The target is a DUF2383 domain-containing protein.

Target sequence: MMNNEQAIDKLQYLLGTLRDGEKGFSQAADHADAANLKTLFAERSQQRGMLAGEVVTKIQSMGGDADKGGSVGAALHRTWLNVRDAVTGKGDYAVVAEAERGEDVAIQNYQDVLNETELPADLRSFVDGQYAQVKASHDQIRDLKHSMKPD

Starting minibinder sequence: STRLEQYRRTVAKYYQYRALLVVAKEERQEVRDLLEKYPDGSARANQLKRYIADYNQMIEILKDAIVRAEIRIAELEQ

Backbone model:
């Protein structure tokens, strides 16, 4: 069974994932042209912030340092948006496509933690509850992207 | 648009791609440097490796775009 320090490390990893997502969706809201997309992405940014807050509380309850869950992917996300814009042209499809890519990363990061066989049951339950919300968001954005397929 | 306008747009795109390539390579190096601080196989190391792979893909896209822009510029100079 994973010790307390190892469990905190996994939660710090997910906290960084959620903070990356919060910033990434904020950037997507800024770049989108359509008002409904701006609203959608702003709501997703808020959702990620709320999930991050839950992880902060969990880490603190275990005696851990939430400051070690810093965002390391915000620059990547911004640069990826700029590259997609430059090479394929600006448009809401490119923004939604990058949002989906970011969600794929978040899904993988959650799965990495959930695939740990020694993850304590109470933490697995907590992480799985968040994973369900992240996956629902991912699936909605994937379906949105497919409905917007370019010529 | 005129041939001159097409030329100027393609040259502007070429320099835009080159600027982004520099940024992508610099950011990739920052992630590589950070990766060295974590044990192989750690969750953080695996995350950083995936980010590096994303930068690698981005860099290949830009390199391809640069080559295509170079070819187009040469065509427009004829």
């Amino acid at each position: 069974m994973m010790n307390n320090e190892q469990a905190i490390d996994k939660l710090q990893y997910l906290l960084g994932t959620l903070r990356d997502g919060e910033k990434g969706f904020s950037q997507a809201a800024d770049h989108a042209d359509a008002a409904n997309l701006k609203t959608l992405f702003a709501e997703r940014s808020q959702q990620r912030g709320m999930l991050a807050g839950e992880v902060v509380t969990k880490i603190q309850s275990m005696g851990g340092d939430a400051d070690k869950g810093g965002s390391v992917g915000a620059a990547l996300h911004r640069t990826w948006l700029n590259v997609r814009d430059a090479v394929t042209g600006k448009g809401d499809y490119a923004v939604v496509a990058e949002a989906e890519r970011g969600e794929d990363v978040a899904i993988q990061n959650y799965q990495d933690v959930l695939n740990e066989t020694e993850l304590p049951a109470d933490l697995r339950s907590f992480v799985d509850g968040q994973y369900a919300q992240v996956k629902a968001s991912h699936d909605q954005i994937r379906d949105l992207k497919h409905s917007m397929k370019p010529d | 648009s005129t041939r001159l306008e097409q030329y100027r747009r393609t040259v502007a795109k070429y320099y835009q791609y080159r600027a982004l390539l520099v940024v992508a390579k610099e950011e990739r190096q920052e992630v590589r440097d950070l990766l060295e601080k974590y044990p192989d196989g750690s969750a953080r190391a695996n995350q950083l490796k995936r980010y590096i792979a994303d930068y690698n893909q981005m860099i290949e896209i830009l390199k391809d775009a640069i080559v295509r822009a170079e070819i187009r510029i040469a065509e427009l100079e004829q």

Every structure and outcome here comes from computational prediction, and none has been confirmed by experiment.

## Mutant 1

Is the R50L/Q57F/I61F mutant predicted to bind worse than the starting design, our first reference?

Yes, it is worse, so the reference stays. In the binder's second helix, Arg50 rests against target Gln108, Gln57 against target Trp80, and Ile61 against target Trp80 and Val87. The mutant cannot be placed reliably, so its contacts are unknown. Two phenylalanines may crowd Trp80, though losing the arginine could also matter.

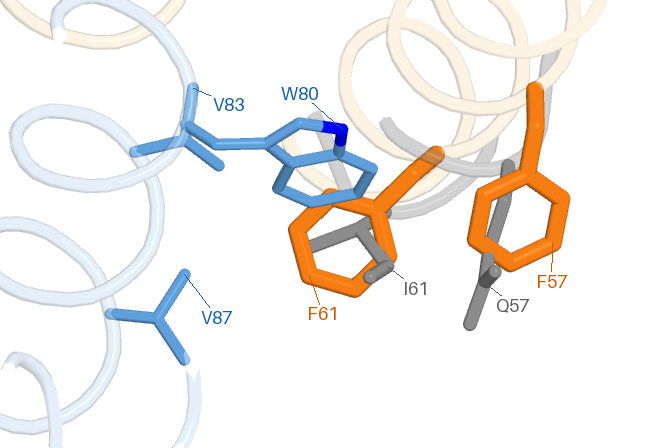
I61F and Q57F near target Trp80, Val83 and Val87, with old side chains gray, new ones orange and target residues blue. Each close-up shows one of several predicted models, with close polar atoms joined by dashes; only those that persist from model to model count as bonds in the text.

## Mutant 2

Would swapping the reference for the L20W/D54W mutant improve predicted binding?

No, it is a large setback. Leu20, in the binder's first helix, lies against target Asn82 and Val83. Binder Asp54 touches target Leu76 and forms a salt bridge with target Arg101. Tryptophan is much bulkier than either and cannot pair charges, which may explain why no dependable complex emerges.

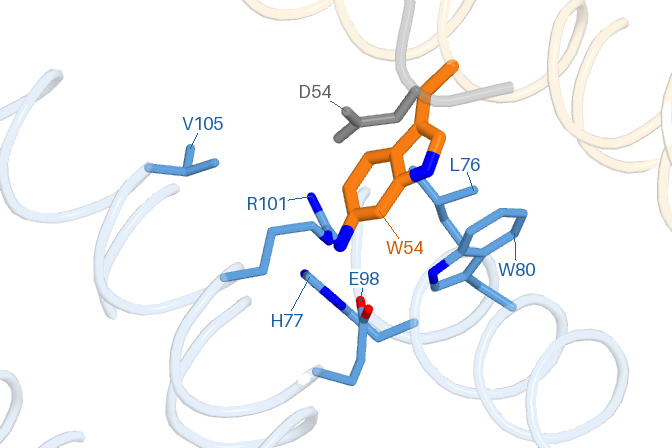
D54W among target Leu76, His77, Trp80, Glu98, Arg101 and Val105.

## Mutant 3

With E36A and E60V, is predicted binding stronger or weaker?

Neither; it is about equal, and the edits are not kept. Binder positions 36 and 60, in the first and second helices, make no lasting target contact before or after. Trading their charges for nonpolar groups therefore seems to offer the interface nothing.

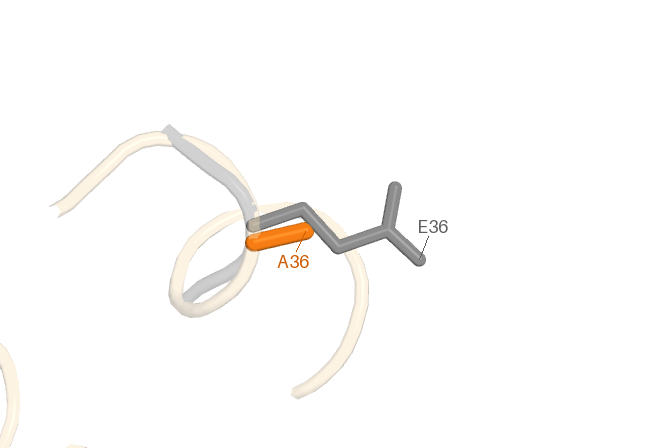
E36A, with no target residue close enough to draw.

## Mutant 4

Would you expect Q47E and Y55L to loosen the binder's modelled hold?

Yes, greatly, and its position on the target becomes uncertain. In the reference, binder Gln47 leans on target Tyr13, while binder Tyr55 lies against target Leu76 and hydrogen-bonds to its backbone. A leucine side chain cannot make that bond, a plausible cost, although the new charge at 47 may contribute.

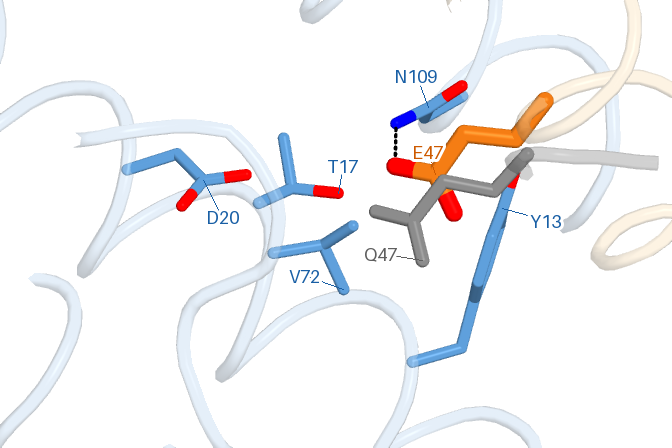
Q47E near target Tyr13, Thr17, Asp20, Val72 and Asn109.

## Mutant 5

Is the L20A/A43K/L62Y mutant a worse predicted binder than the reference?

Yes, far worse, with no trustworthy bound structure. Binder Leu20 and Leu62 both meet target Val83, and binder Ala43 meets target Tyr13. Shrinking one leucine while enlarging the other may spoil the fit around Val83, but the lysine's effect cannot be separated from theirs.

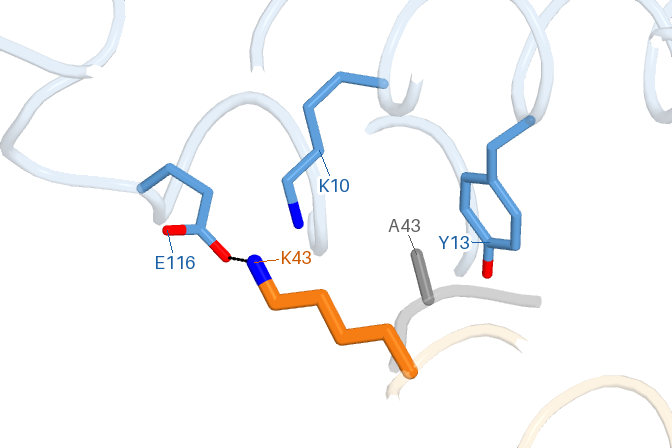
A43K beside target Lys10, Tyr13 and Glu116.

## Mutant 6

Would adopting Q16E, A43F and Y51F improve predicted binding?

Yes, it is an improvement, and this mutant becomes the reference. Where binder Ala43 reaches only target Tyr13, Phe43 also reaches target Lys10, Asp112, Val113 and Glu116. Binder Phe51 gives up tyrosine's hydrogen bond to target Asp20 but stays against target Val72, Gly73 and Leu76. Binder Glu16 touches target Ala86, as the glutamine does. Burying more surface at 43 is a likely explanation, though no mutant isolates it.

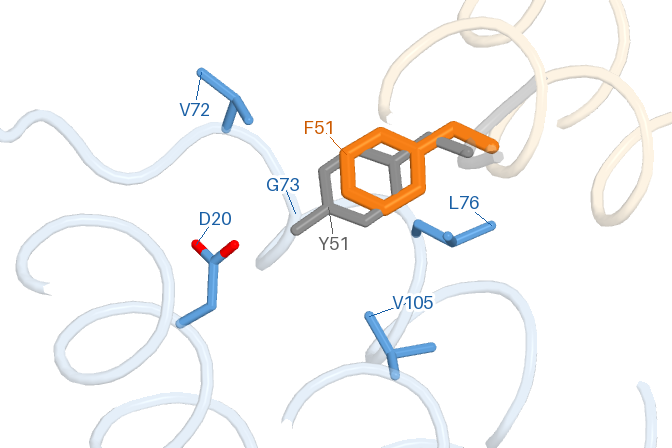
Y51F near target Asp20, Val72, Gly73, Leu76 and Val105.

## Mutant 7

Which word fits the predicted binding of the K13I/D54F/M58F mutant: stronger or weaker?

Weaker, by a wide margin, and no clear binding arrangement remains. In the reference, binder Lys13 hydrogen-bonds to the backbone of target Ala86, and binder Asp54 pairs with target Arg101. Binder Met58 nestles among target Thr79, Trp80 and Val83. Removing two polar partners could hurt, as could replacing flexible methionine with a rigid ring.

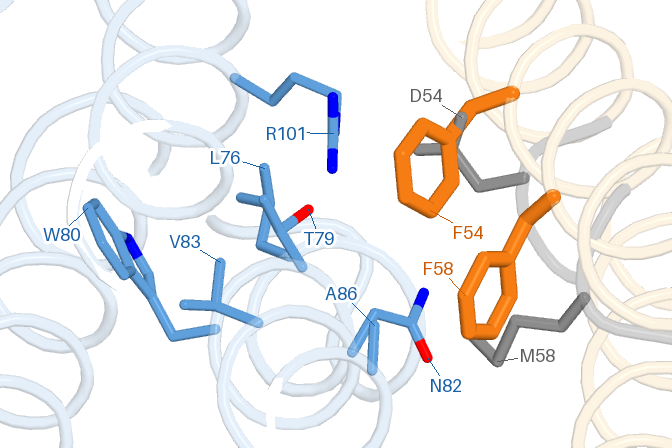
M58F and D54F near target Leu76, Thr79, Trp80, Val83 and Arg101.

## Mutant 8

Should E16M, E27L and M58F be expected to loosen the binder's hold?

Yes, the modelled hold loosens sharply, leaving the new contacts unresolved. Binder Glu16 touches target Ala86, and binder Glu27 makes a hydrogen bond to target Thr79 that leucine cannot. Both mutants carrying M58F fare badly, hinting that the ring fits poorly beside target Trp80, but each also removes a hydrogen-bonding side chain.

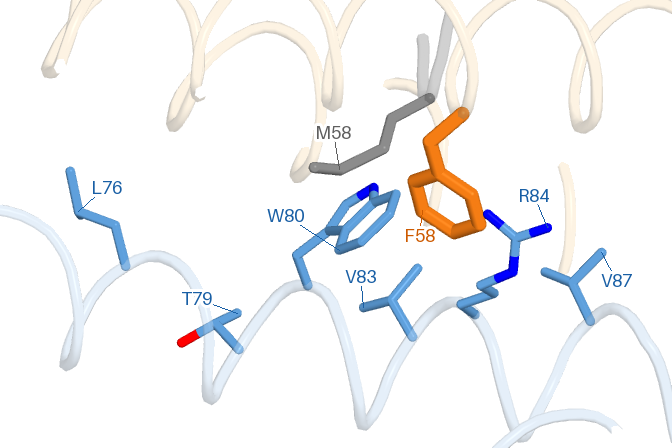
M58F among target Leu76, Thr79, Trp80, Val83, Arg84 and Val87.

## Mutant 9

Is the E16M/L20H mutant computed to bind worse than the reference?

Yes, much worse, and it finds no convincing place on the target. Binder Glu16 and Leu20 sit a helical turn apart, covering target Ala86, Asn82 and Val83. Histidine now joins tryptophan and alanine as replacements at 20 that accompany large losses. Leucine's size and nonpolar shape may suit this spot, though it is never changed alone.

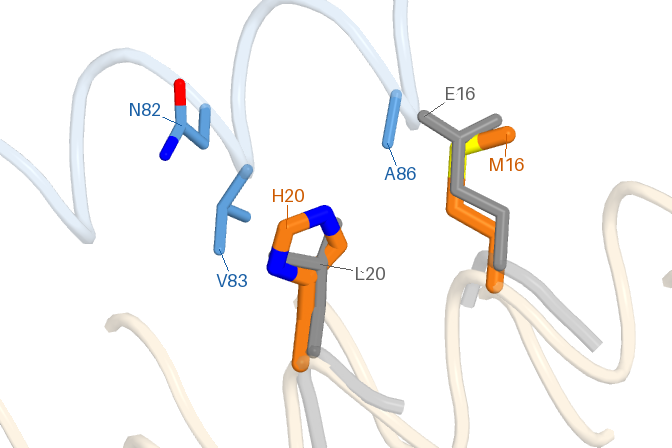
L20H and E16M beside target Asn82, Val83 and Ala86.

## Mutant 10

Would trading the reference for the F43L/F51Q/M58L mutant improve modelled binding?

No, it is a setback. Binder Leu43 keeps the phenylalanine's contacts except target Glu116. Binder Gln51 loses target Gly73, still touches target Val72 and Leu76, and adds a hydrogen bond to the Val72 backbone. Binder Leu58 has the same partners as methionine. These modest shifts do not clearly explain the decline.

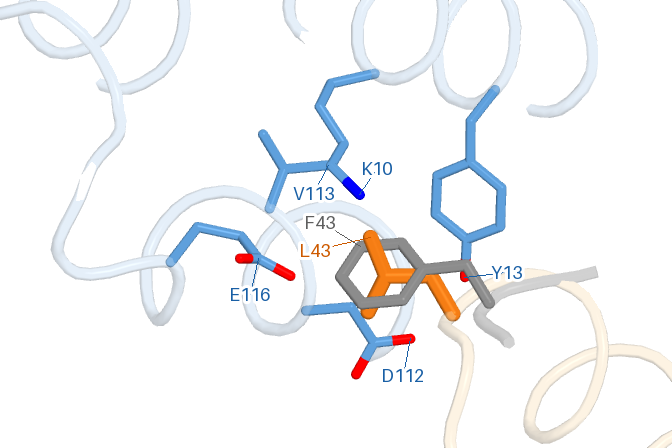
F43L near target Lys10, Tyr13, Asp112, Val113 and Glu116.

## Mutant 11

Do A24T, E27H and D54W make predicted binding stronger or weaker?

Weaker. Binder Thr24 and Tyr55 gain contact with target Thr79, while binder His27 touches target Ala75 and Thr79 without glutamate's hydrogen bond. Binder Trp54 spreads over target Leu76, His77, Trp80, Glu98 and Arg101 but forfeits the salt bridge. Binder Leu20 also parts from target Val83, and binder Gln57 from target Trp80. The added packing apparently fails to repay the lost polar bonds and disturbed neighbors.

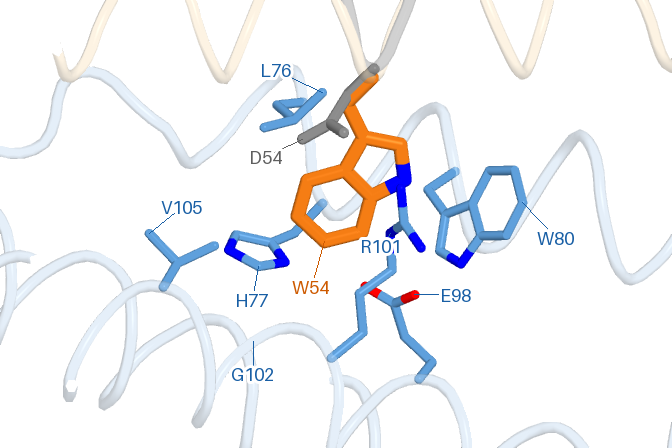
D54W near target Leu76, His77, Trp80, Glu98 and Arg101.

## Mutant 12

Would you expect L4E and Q57E to loosen the binder's grip?

No, the predicted grip is essentially unchanged, and the reference stays. Binder position 4 has no persistent target contact with either side chain. At binder position 57, glutamate lies against target Trp80 as glutamine does, suggesting that this contact tolerates a charge on a similarly shaped residue.

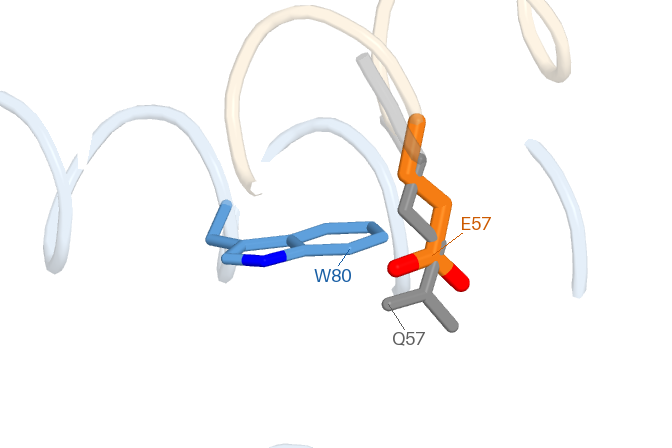
Q57E beside target Trp80.

## Mutant 13

Is the A24Q/Y55F mutant predicted to bind worse than the reference?

Yes, far worse, and the complex is too uncertain to interpret. Phenylalanine keeps the ring of binder Tyr55 but lacks its hydroxyl, so losing the hydrogen bond to the backbone of target Leu76 is a reasonable suspect. However, binder Ala24 has no stable target contact, and a longer glutamine there might intrude on the interface.

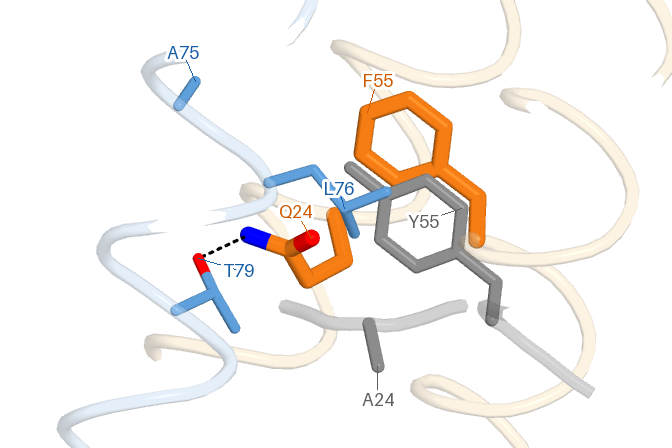
Y55F and A24Q near target Ala75, Leu76 and Thr79.

## Mutant 14

Would switching to the F51N/D54E mutant improve computed binding?

Yes, it improves, and both edits enter the reference. Binder Asn51 keeps target Leu76 but releases target Val72 and Gly73, while binder Leu48 picks up Val72. Binder Glu54 retains aspartate's contact with Leu76 and its salt bridge to target Arg101, and adds a hydrogen bond to target Trp80. Glutamate's extra methylene may supply useful reach, although either edit could be responsible for the gain.

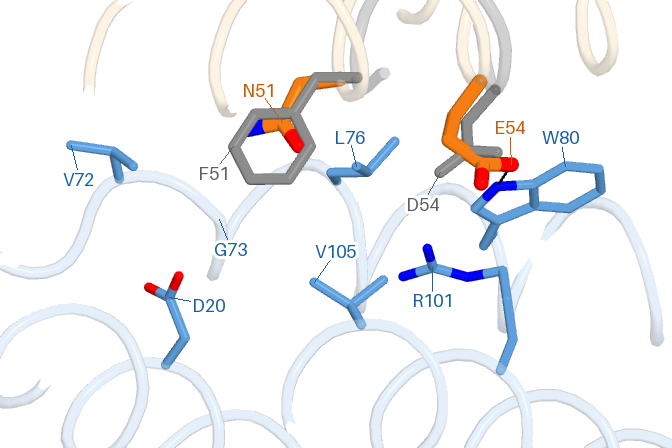
F51N and D54E near target Val72, Gly73, Leu76, Trp80 and Arg101.

## Mutant 15

For the E27Y/F43W/L62F mutant, is expected binding stronger or weaker?

Much weaker, with no credible placement on the target. In the reference, binder Glu27 hydrogen-bonds to target Thr79, binder Phe43 covers the patch around target Tyr13, and binder Leu62 meets target Val83. Each replacement is a larger, aromatic residue, so crowding is possible at any of these sites.

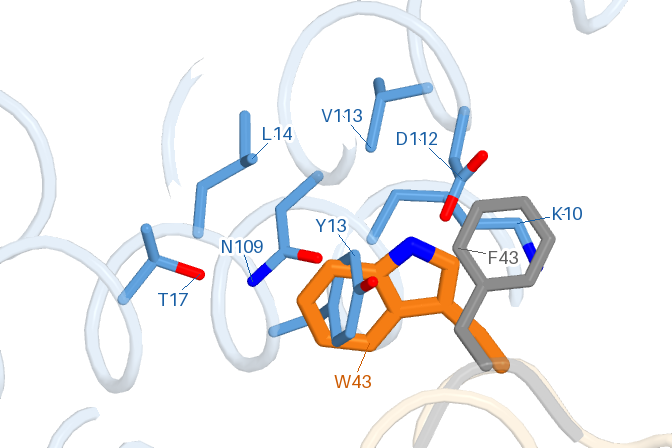
F43W, with the mutant laid onto the reference's pose, near target Lys10, Tyr13, Asp112 and Val113.

## Mutant 16

Are V23T and Y55V likely to loosen the modelled hold?

Yes, it loosens severely, and the new contacts cannot be assigned. Binder Val23 only grazes target Thr79, and threonine is similar in size. Valine at binder position 55 removes both the ring and the hydroxyl that engage target Leu76. That seems the likelier cause, since every mutant replacing Tyr55 suffers a large loss.

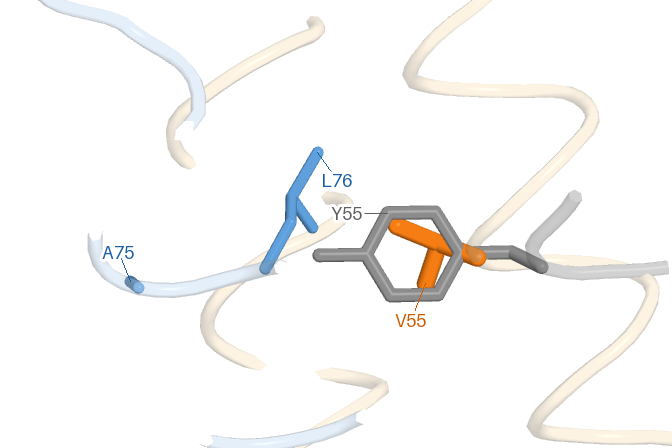
Y55V beside target Ala75 and Leu76.

## Mutant 17

Is the Y17F/Y38E/F43L mutant a worse predicted binder than the reference?

No, it is better, and all three edits are kept. Binder Phe17 preserves tyrosine's contacts with target Ala86 and Val87, and binder loop position 38 stays out of steady contact. Binder Leu43 covers the patch around target Tyr13, apart from target Glu116. Binder Arg44 and Leu48 leave target Val72, and Arg44 forms a salt bridge with target Asp9, which may help. F43L also appears in the setback of mutant 10, so its own effect remains unclear.

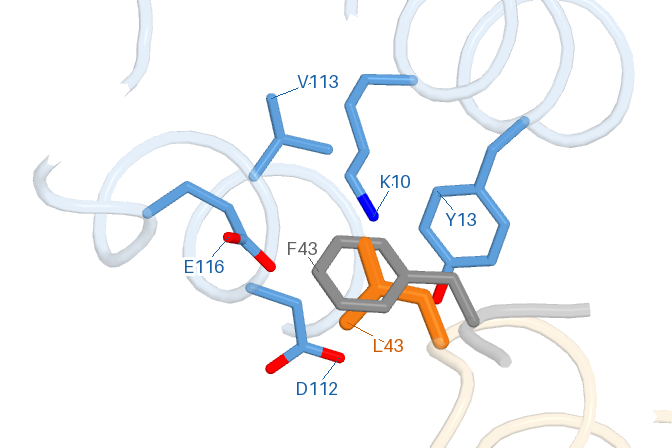
F43L among target Lys10, Tyr13, Asp112, Val113 and Glu116.

## The resulting design

Mutant 17 is the best overall, with far better predicted binding than the start and a confidently modelled interface. It carries Q16E, Y17F, Y38E, A43L, Y51N and D54E.

Final sequence: STRLEQYRRTVAKYYEFRALLVVAKEERQEVRDLLEKEPDGSLRANQLKRNIAEYNQMIEILKDAIVRAEIRIAELEQ

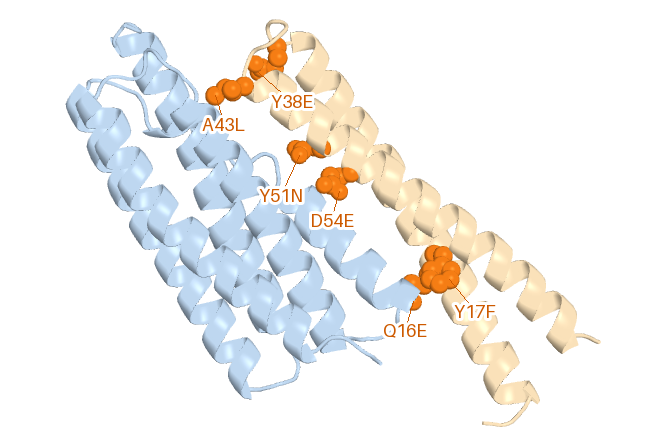
The whole final complex, with the target pale blue, the binder pale orange and side chains that differ from the start as orange spheres.

## What this target wants

Because edits always come in groups, preferences at single positions are inferences. The predictions favor a nonpolar face along the target helix bearing Trp80, Val83 and Val87. The binder supplies an aromatic ring at 17, leucines at 20 and 62, flexible methionine at 58 and isoleucine at 61. On the patch around target Tyr13, the improved designs place leucine or phenylalanine at binder position 43.

The predictions also favor well-placed polar groups around this face. Binder Tyr55 and Lys13 hydrogen-bond to the target backbone at Leu76 and Ala86, and binder Glu27 to target Thr79. Binder position 54 suits an acid: in the final model Glu54 hydrogen-bonds to target Trp80, though its salt bridge to target Arg101 is no longer evident. Binder Arg44 pairs with target Asp9, and binder Arg50 with target Asn109 and Asp112. Binder position 51 needs no ring, at least when asparagine there accompanies Glu54.

The predictions disfavor mutants that replace binder Tyr55, Leu20 or Glu27, or that put bulky aromatics at binder positions 54, 57, 58, 61 or 62. They favor moderately sized nonpolar side chains and intact polar bonds over added bulk.